# Substitutions in an antibody Fv against an Oceanicaulis STAS/SEC14 domain-containing protein

The site on this target, a STAS/SEC14 domain-containing protein from Oceanicaulis, posed a problem of mixed chemistry. Its largely helical surface placed nonpolar side chains beside charged ones, so an antibody had to cover the former without leaving the latter buried and unpaired. All structures and binding outcomes reported here came from prediction, and none was measured.

Target: MTFTTRLDHAQRLVVFHGKEKLSQEELSQALKLFRDPDFPSDYDILNLFDEDIRVEINHDSIVSHAIERQRTLIEREPGRQLRSAFVAVPPALKALLDLWPLFFPETDGSLLIRFFDTLEEALAWLEREPFDVAALEDFPVQPL

Starting Fv: VH: QVQLQESGPGLVKPSETLSLTCTVSGFSSDKVPDHWVRQAPGKGLEWLGVILGGKVTQYNTPFTSRLTISVDTSKNQFSLKLSSVTAADTAVYYCARLGIDGVLHWGQGTLVTVSS VL: EIVLTQSPDFQSVTPKEKVTITCRASQSIRKRLHWYQQKPDQSPKLLIKHASKLMSGIPSRFSGSGSGTDFTLTINSLEAEDAATYYCQQNIFMRLTFGQGTKLEIK

Folding the sequences together gives this model.
């Protein structure tokens, strides 16, 4: 599994966990989830990464993904500003994601994006309590 | 405080290439979106294109075959090249940088006249 | 491609009257619409960002409203100095679109 998605319904939080690799395939799978009517459209987002994840995307991939993510927020409006926290992003991926917040200015009221070194800092910003990831509901990632 | 200044020849002959440079002072980054916009005399504002991250370009459809936007990060500059110009390309050319606040910061504009 | 359509194209207005300019987007742009004033031989001047947020130094007679596809710029008591061309502008999806402009003249 290169990618897992778990839901904390009690805290209204989606937990994405990038494993093994991050490629165009994983970006496409995430967009499918945001368009899935059974997937929550109004939860905040926590993005976790394995330390050794292979980054197989480029600037074009990130820009295209950001544009499509903006479309998903218009298609399925959450009714509130969402927060998306990125934890311990590997340096190669961070260099690509630096453009990401520019697609979602804070005054737009759509999506706030921030980067943190630790899970503790991210949860504090999200105003959430620690949780046991293994106890969370798994939302199956559909094959492309 | 971000400041942008356009520079380049004010007169270009038909069929040649229009070349402009925008120098950015104050905030320096190769990751913010940098745009070119023009305005023909007595006409409205027309978006030409954008460059992101020094690599990714998007061009307005009428210009895709003639327009190149590039970045020189060592000089904090980005550039416009518009090939095969005609009198219809006579305009004031503006550079603009999209700030993290989601709004554009504009240069003063430079008039380029296409004439024999 | 997102198209912005302004109305009216031109308006001649008596000082102290209220002026309303509209901008309609071909699809939702949420609040990513900005209003500019341009006087002859000048670069565009930002009046209102994000549909309704008045820029510092702009007189309070200017206001903006709207979200989604329908947006309005209002000048609540026109002054002679407000004679200019007004543009709406959007930047969703990192592509820019401008309305065709609304020219205001003073009677």
């Amino acid at each position: 599994m290169t990618f897992t998605t778990r839901l904390d319904h009690a805290q209204r939080l989606v937990v994405f966990h990038g494993k093994e690799k991050l490629s165009q395939e994983e970006l496409s799978q995430a967009l499918k989830l945001f368009r899935d009517p059974d997937f929550p459209s109004d939860y905040d987002i926590l993005n976790l990464f394995d330390e050794d994840i292979r980054v197989e995307i480029n600037h074009d991939s990130i820009v295209s993904h950001a544009i499509e993510r903006q479309r998903t927020l218009i298609e399925r409006e959450p009714g509130r500003q969402l927060r998306s926290a990125f934890v311990a992003v590997p340096p190669a991926l961070k260099a690509l994601l630096d453009l990401w917040p520019l697609f979602f200015p804070e005054t737009d009221g759509s999506l706030l994006i921030r980067f943190f070194d630790t899970l503790e800092e991210a949860l504090a910003w999200l105003e959430r309590e620690p949780f046991d990831v293994a106890a969370l509901e798994d939302f199956p990632v559909q094959p492309l | 405080q971000v400041q942008l200044q356009e520079s380049g020849p004010g007169l270009v002959k038909p069929s040649e290439t229009l070349s402009l440079t925008c120098t950015v002072s104050g905030f320096s980054s190769d990751k913010v979106p940098d745009h070119w916009v023009r305005q023909a005399p007595g006409k409205g504002l027309e978006w030409l294109g954008v460059i992101l991250g020094g690599k990714v370009t998007q061009y307005n459809t009428p210009f895709t075959s003639r327009l190149t936007i590039s970045v020189d990060t060592s000089k904090n500059q980005f550039s416009l090249k518009l090939s095969s110009v005609t009198a219809a390309d006579t305009a004031v050319y503006y550079c603009a940088r999209l700030g993290i606040d989601g709004v554009l910061h504009w240069g003063q504009g430079t008039l380029v006249t296409v004439s024999s | 491609e997102i198209v912005l359509t302004q109305s009216p194209d031109f308006q001649s207005v008596t000082p102290k009257e209220k002026v309303t300019i509209t901008c309609r987007a071909s699809q939702s742009i949420r609040k990513r619409l900005h209003w500019y004033q341009q006087k002859p031989d000048q670069s565009p001047k930002l009046l209102i960002k994000h549909a309704s947020k008045l820029m510092s130094g702009i007189p309070s007679r200017f206001s903006g409203s709207g979200s989604g596809t329908d947006f309005t710029l209002t000048i609540n008591s026109l002054e002679a100095e407000d004679a200019a061309t007004y543009y709406c502008q959007q930047n969703i999806f990192m592509r820019l679109t401008f309305g065709q402009g609304t020219k205001l003249e003073i009677k």

Residues were numbered sequentially along each chain, not by an antibody scheme. Antibody residues are marked VH or VL, and unmarked residues belong to the target. Each mutant was made from, and compared with, the best design so far, termed the working design.

## 1. VL R32Y

VL Arg32, in CDR-L1, formed a salt bridge with Asp108, hydrogen-bonded to the Phe103 backbone and lay against Pro105. Tyrosine was predicted to impair binding severely. No reliable complex emerged, possibly because the rigid ring fitted poorly where a flexible chain had been.

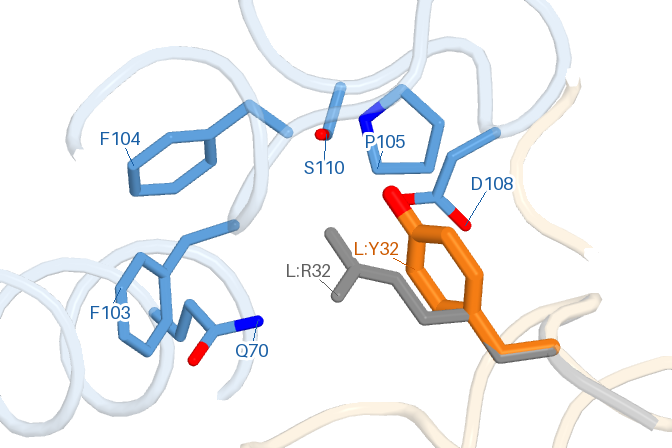
VL R32Y laid onto the earlier pose, with the old side chain gray, the new one orange, and target residues including Phe103, Pro105 and Asp108 blue. These views use one predicted model apiece and draw its polar contacts as dashes; the description keeps to bonds found in a majority of the models.

## 2. VH L52M

VH Leu52, in CDR-H2, rested on Val63 of a target helix. The expectation from modelling was that L52M left binding essentially unchanged. Methionine reached Phe103 as well as Val63, and VL Ile92 met Ile74, but its greater flexibility may have offset these gains. Leucine was retained.

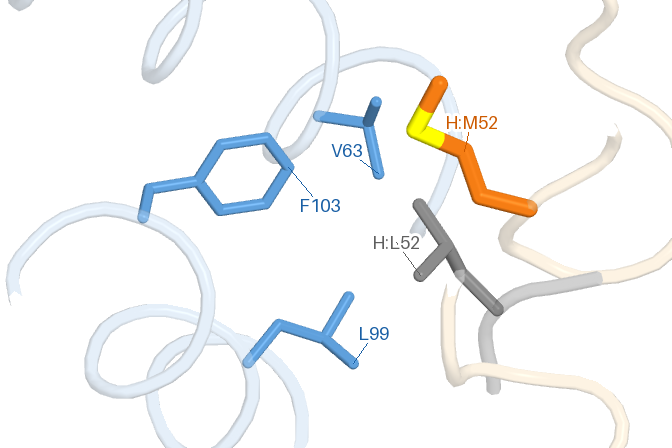
VH L52M beside target Val63, Leu99 and Phe103.

## 3. VL R32T

This substitution placed a short polar residue where VL Arg32 had engaged Phe103, Pro105 and Asp108. Assessed against the target, the mutant showed no real change in predicted affinity and was not adopted. Threonine only grazed Asp108 and VL Arg30 left Ser110, while the VL Ile92 backbone gained a hydrogen bond to Gln70. The salt bridge at this position thus appeared dispensable.

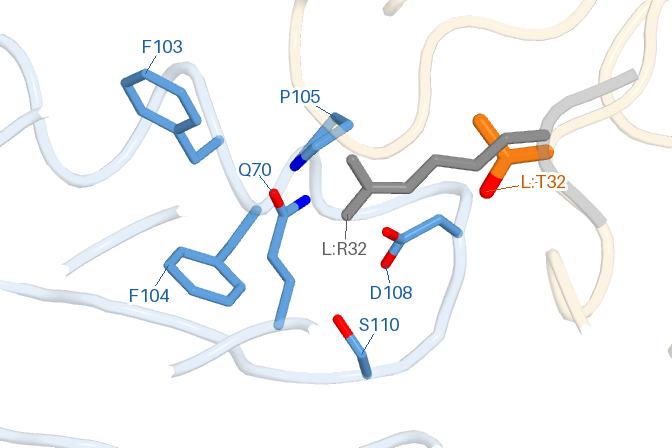
VL R32T near target Gln70, Phe103 and Asp108.

## 4. VH L98M

VH Leu98, in CDR-H3, had no persistent contact with the target. L98M amounted to an upgrade in predicted binding and entered the working design. Methionine made no lasting contact either, and VH Leu52 moved off Val63. The contacts did not explain the gain, although an effect on loop shape was plausible.

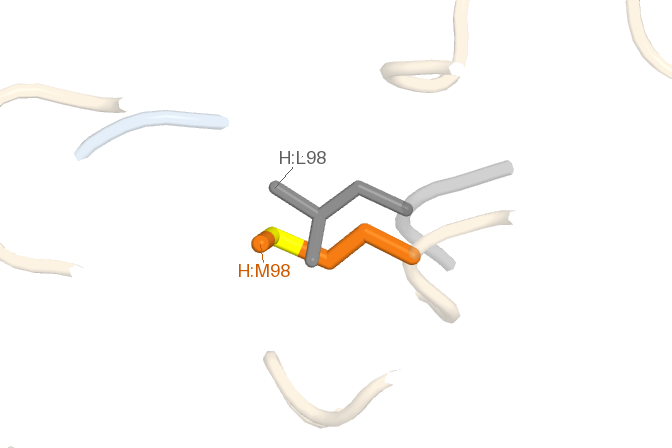
VH L98M, with no target residue near enough to be drawn.

## 5. VL F93N

VL Phe93, in CDR-L3, lay across Ile67, Gln70, Arg71 and Ile74, with its backbone hydrogen-bonded to Gln70. The conclusion for N at this position was that modelled binding deteriorated sharply. The mutant could not be placed with confidence, and a small amide presumably could not replace the ring's broad nonpolar contact with the helix.

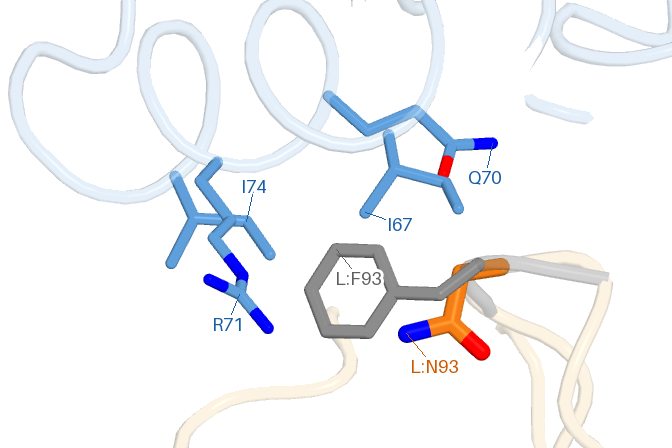
VL F93N with target Ile67, Gln70, Arg71 and Ile74.

## 6. VL R32T with VH Met98

R32T was examined again in the updated working design, where VL Arg32 still contacted Phe103, Pro105 and Asp108. The mutant brought neither gain nor loss in predicted binding, and arginine stayed. This time threonine hydrogen-bonded to Asp108, which may have helped to compensate for the lost interactions.

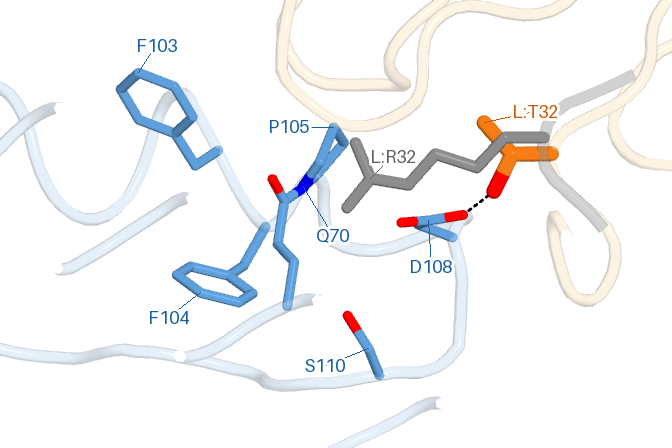
VL R32T beside target Phe103, Pro105 and Asp108.

## 7. VL R32K

Lysine kept the charge of VL Arg32, the partner of Asp108 and the Phe103 backbone, but exchanged its guanidinium for an amine. The substitution was predicted to impair binding greatly, and no dependable pose was found. Charge alone evidently did not suffice. Since threonine was tolerated, a long side chain may have been acceptable only with arginine's hydrogen-bonding geometry.

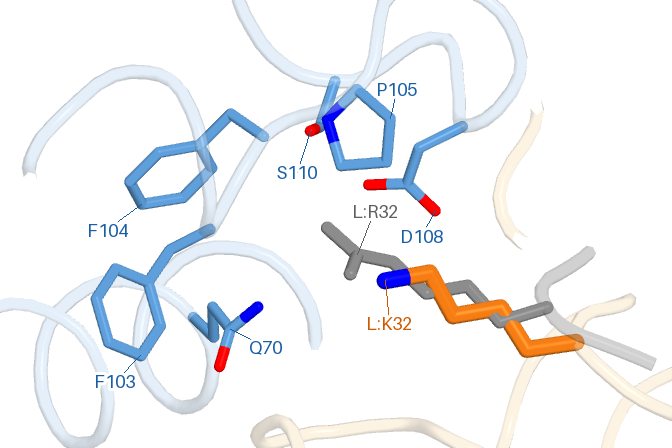
VL R32K near target Phe103, Pro105 and Asp108.

## 8. VH L52I

VH Leu52, which by now leaned on Phe103, was exchanged for its β-branched isomer. The expectation was that L52I strengthened binding, and it was carried forward. Isoleucine contacted Val63 in place of Phe103, and VH Val56 picked up Asp60. Being more constrained than leucine or methionine, it may have seated CDR-H2 better against the helix.

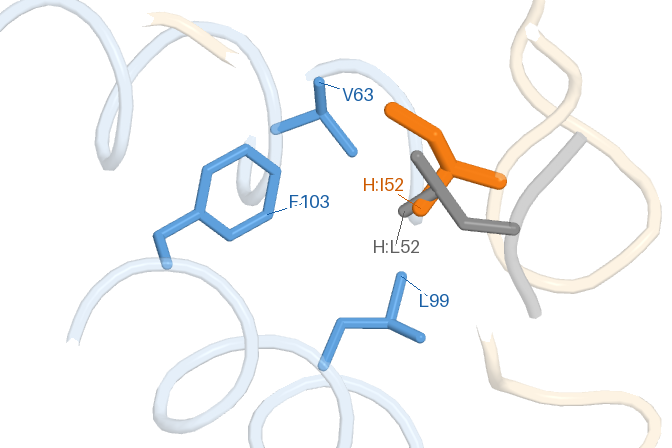
VH L52I with target Val63, Leu99 and Phe103.

## 9. VL R30K

VL Arg30, in CDR-L1, formed a salt bridge with Glu77, hydrogen-bonded to the Gly109 backbone and touched Ile74 and Ser110. Against the target, R30K showed a loss in computed affinity. Lysine kept the salt bridge and met Asp108 but gave up the other contacts, and VL His50 lost its hydrogen bond to Thr107. The broader guanidinium seemed better able to span these residues.

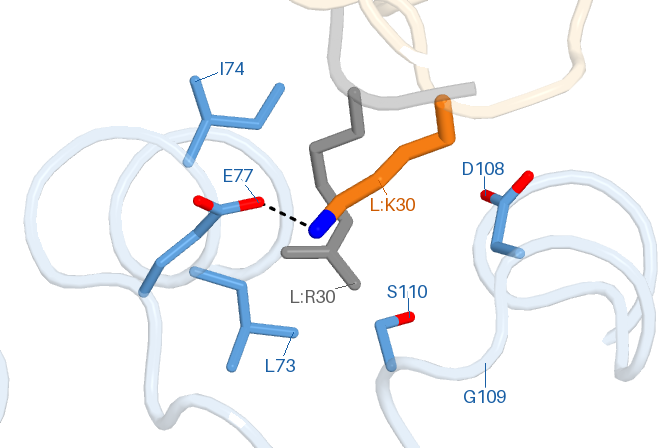
VL R30K among target Ile74, Glu77, Asp108, Gly109 and Ser110.

## 10. VL I92V

VL Ile92, in CDR-L3, sat against Ile74, and valine shortened it by one carbon. This represented a major downgrade in predicted binding. Valine merely brushed Gln70 and Ile74, although VL Arg32 gained contact with Gln70. Looser nonpolar packing was the likely cause, but the contacts only partly explained so large an effect.

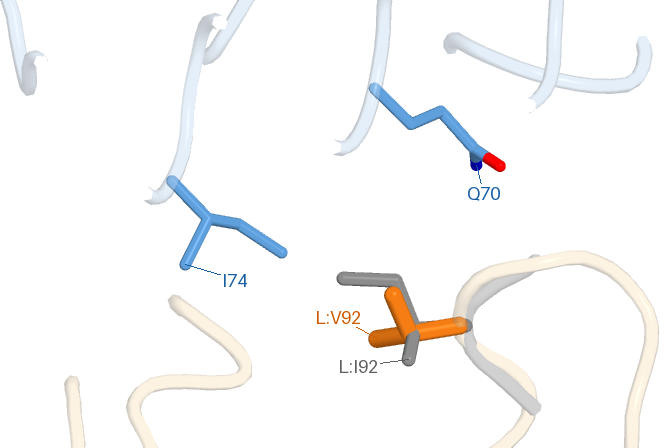
VL I92V beside target Gln70 and Ile74.

## 11. VL F93Q

Glutamine replaced the VL Phe93 ring that covered Ile67, Gln70, Arg71 and Ile74. The finding for F93Q was that computed binding deteriorated steeply. As with asparagine, no trustworthy complex resulted, suggesting that a longer amide was still no substitute for a flat, nonpolar face.

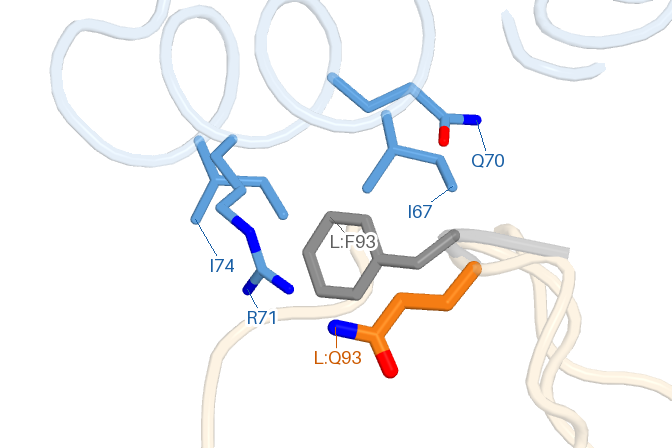
VL F93Q laid onto the earlier pose, with target Ile67, Gln70, Arg71 and Ile74.

## 12. VH K55N

VH Lys55, in CDR-H2, lay alongside His59. The asparagine mutant was predicted to bind less well and was dropped. Its side chain contacted Asp60 instead, and VH Val56 also lost His59. Lysine's reach, and perhaps its positive charge near Asp60, may have suited this part of the helix better.

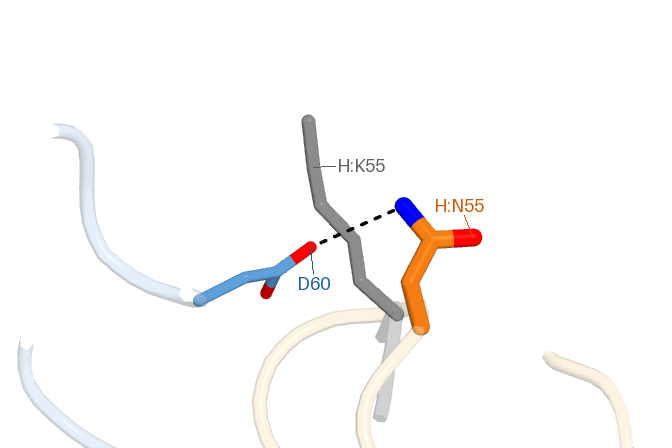
VH K55N near target Asp60, with the old binder laid onto the new pose.

## 13. VH G102R

VH Gly102, in CDR-H3, made only glancing contact with Pro105. Arginine was predicted to impair binding heavily. The mutant had no well-defined position on the target, possibly because a long, charged side chain could not be accommodated beside this mostly nonpolar stretch.

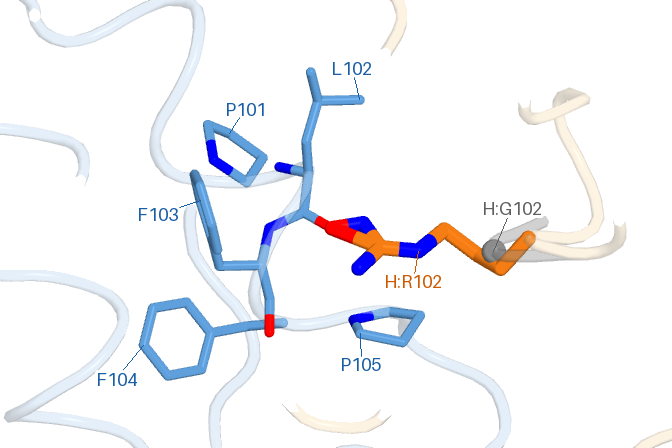
VH G102R beside target Pro101, Leu102, Phe103, Phe104 and Pro105.

## 14. VH G53E

VH Gly53, in CDR-H2, scarcely reached Leu99. The modelling suggested that G53E weakened binding. Glutamate hydrogen-bonded to His59 and lay against both it and Leu99, while the VL His50 bond to Thr107 disappeared. The cost of partly burying a carboxylate, or of losing glycine's backbone freedom, may have outweighed the new contacts.

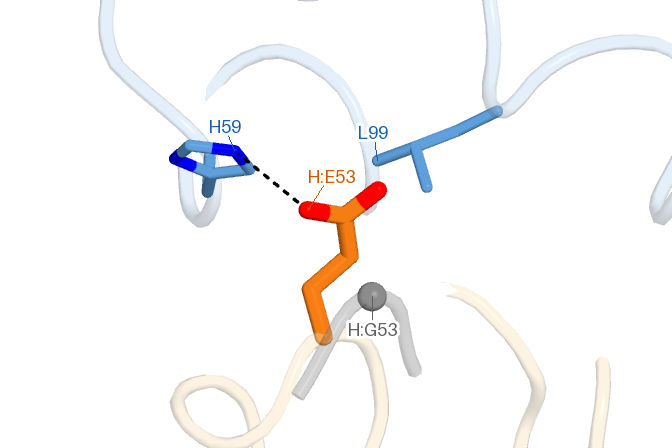
VH G53E with target His59 and Leu99.

## 15. VL R30T

This substitution removed both length and charge from VL Arg30, which contacted Ile74, Glu77, Gly109 and Ser110. Evaluated against the target, the mutant lost predicted affinity. Threonine only skimmed Ile74, Glu77 and Asp108, and VL Arg32 came away from Pro105. Together with R30K, this suggested that the position favored arginine's reach and hydrogen bonding as well as its charge.

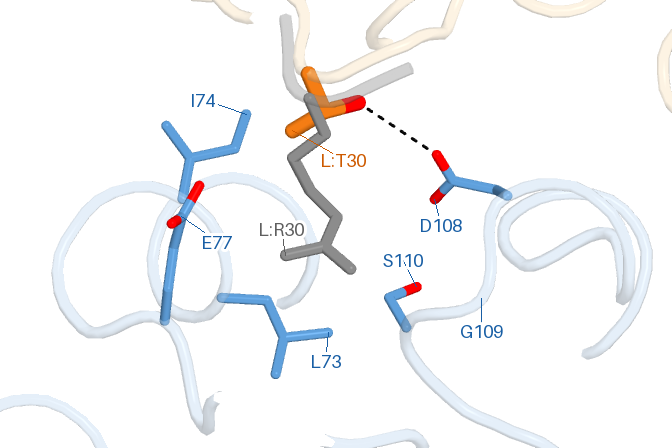
VL R30T near target Ile74, Glu77 and Asp108.

## 16. VH P33A

VH Pro33, in CDR-H1, pressed against Leu102. P33A ranked as a large upgrade in predicted binding and joined the working design. Alanine itself hardly touched Leu102, but new packing appeared between VH Lys31 and Asp98, VH Ile52 and Phe103, and VH Ile100 and Pro101. Removing the proline ring may have let the VH loops settle closer to the target.

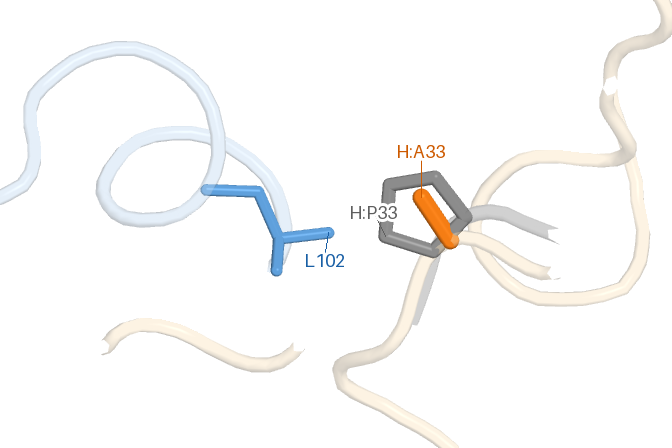
VH P33A beside target Leu102.

## 17. VH G102L

Leucine added a nonpolar side chain at VH Gly102, which lightly touched Pro105. The mutant bound less well in the prediction and was set aside. Leucine settled against Pro105 and VL Arg30 gained a salt bridge to Asp108, but VH Ile52 lost Val63, and VL His50 lost its Thr107 hydrogen bond and Asp108 contact. As with arginine, added bulk here probably disturbed the wider interface.

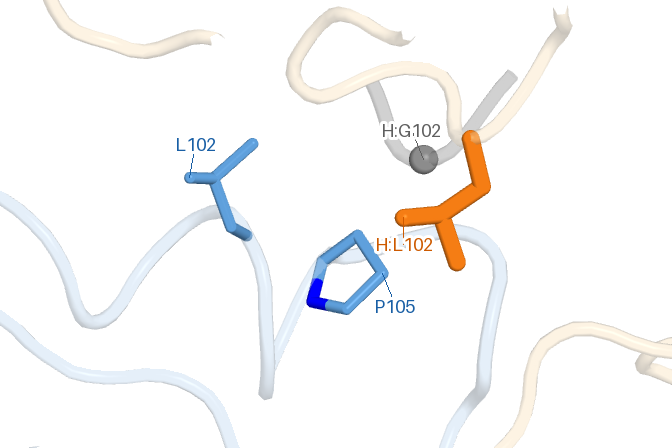
VH G102L near target Leu102 and Pro105.

## The best design and what the target favored

The best design combined VH P33A, L52I and L98M with an unchanged VL. Its interface was modelled with confidence, and it was predicted to bind far better than the starting Fv.

Final Fv: VH: QVQLQESGPGLVKPSETLSLTCTVSGFSSDKVADHWVRQAPGKGLEWLGVIIGGKVTQYNTPFTSRLTISVDTSKNQFSLKLSSVTAADTAVYYCARMGIDGVLHWGQGTLVTVSS VL: EIVLTQSPDFQSVTPKEKVTITCRASQSIRKRLHWYQQKPDQSPKLLIKHASKLMSGIPSRFSGSGSGTDFTLTINSLEAEDAATYYCQQNIFMRLTFGQGTKLEIK

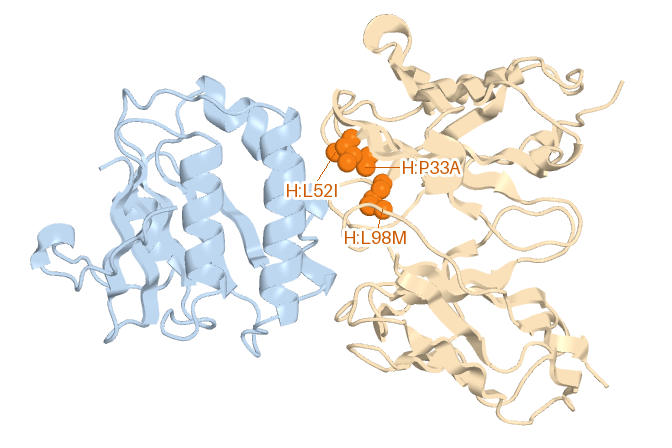
The whole final complex, with the target pale blue, the binder pale orange and the side chains that differ from the start as orange spheres.

The predictions favored close nonpolar packing on the target's helices. Around Ile67 and Ile74, this meant an aromatic ring at VL Phe93 and the full length of VL Ile92. Between Val63 and Phe103, VH Ile52 was preferred to leucine or methionine. VH Val56, VH Ile100 and VL Met94 extended the nonpolar contact but were not varied.

At the acidic patch, the predictions favored VL Arg30 facing Glu77 and accepted arginine or threonine at VL position 32, facing Asp108. Lysine was a poor replacement at both. The hydrogen bond from VL His50 to Thr107 seemed worth preserving, since several poorer mutants lost it, and VH Lys55 was preferred to asparagine beside His59.

Elsewhere, the models favored small residues at VH Ala33, VH Gly53 and VH Gly102, along with VH Met98 away from direct contact. They disfavored amides in place of VL Phe93, tyrosine at VL position 32, and bulky or charged replacements for the two glycines, even where those added contacts.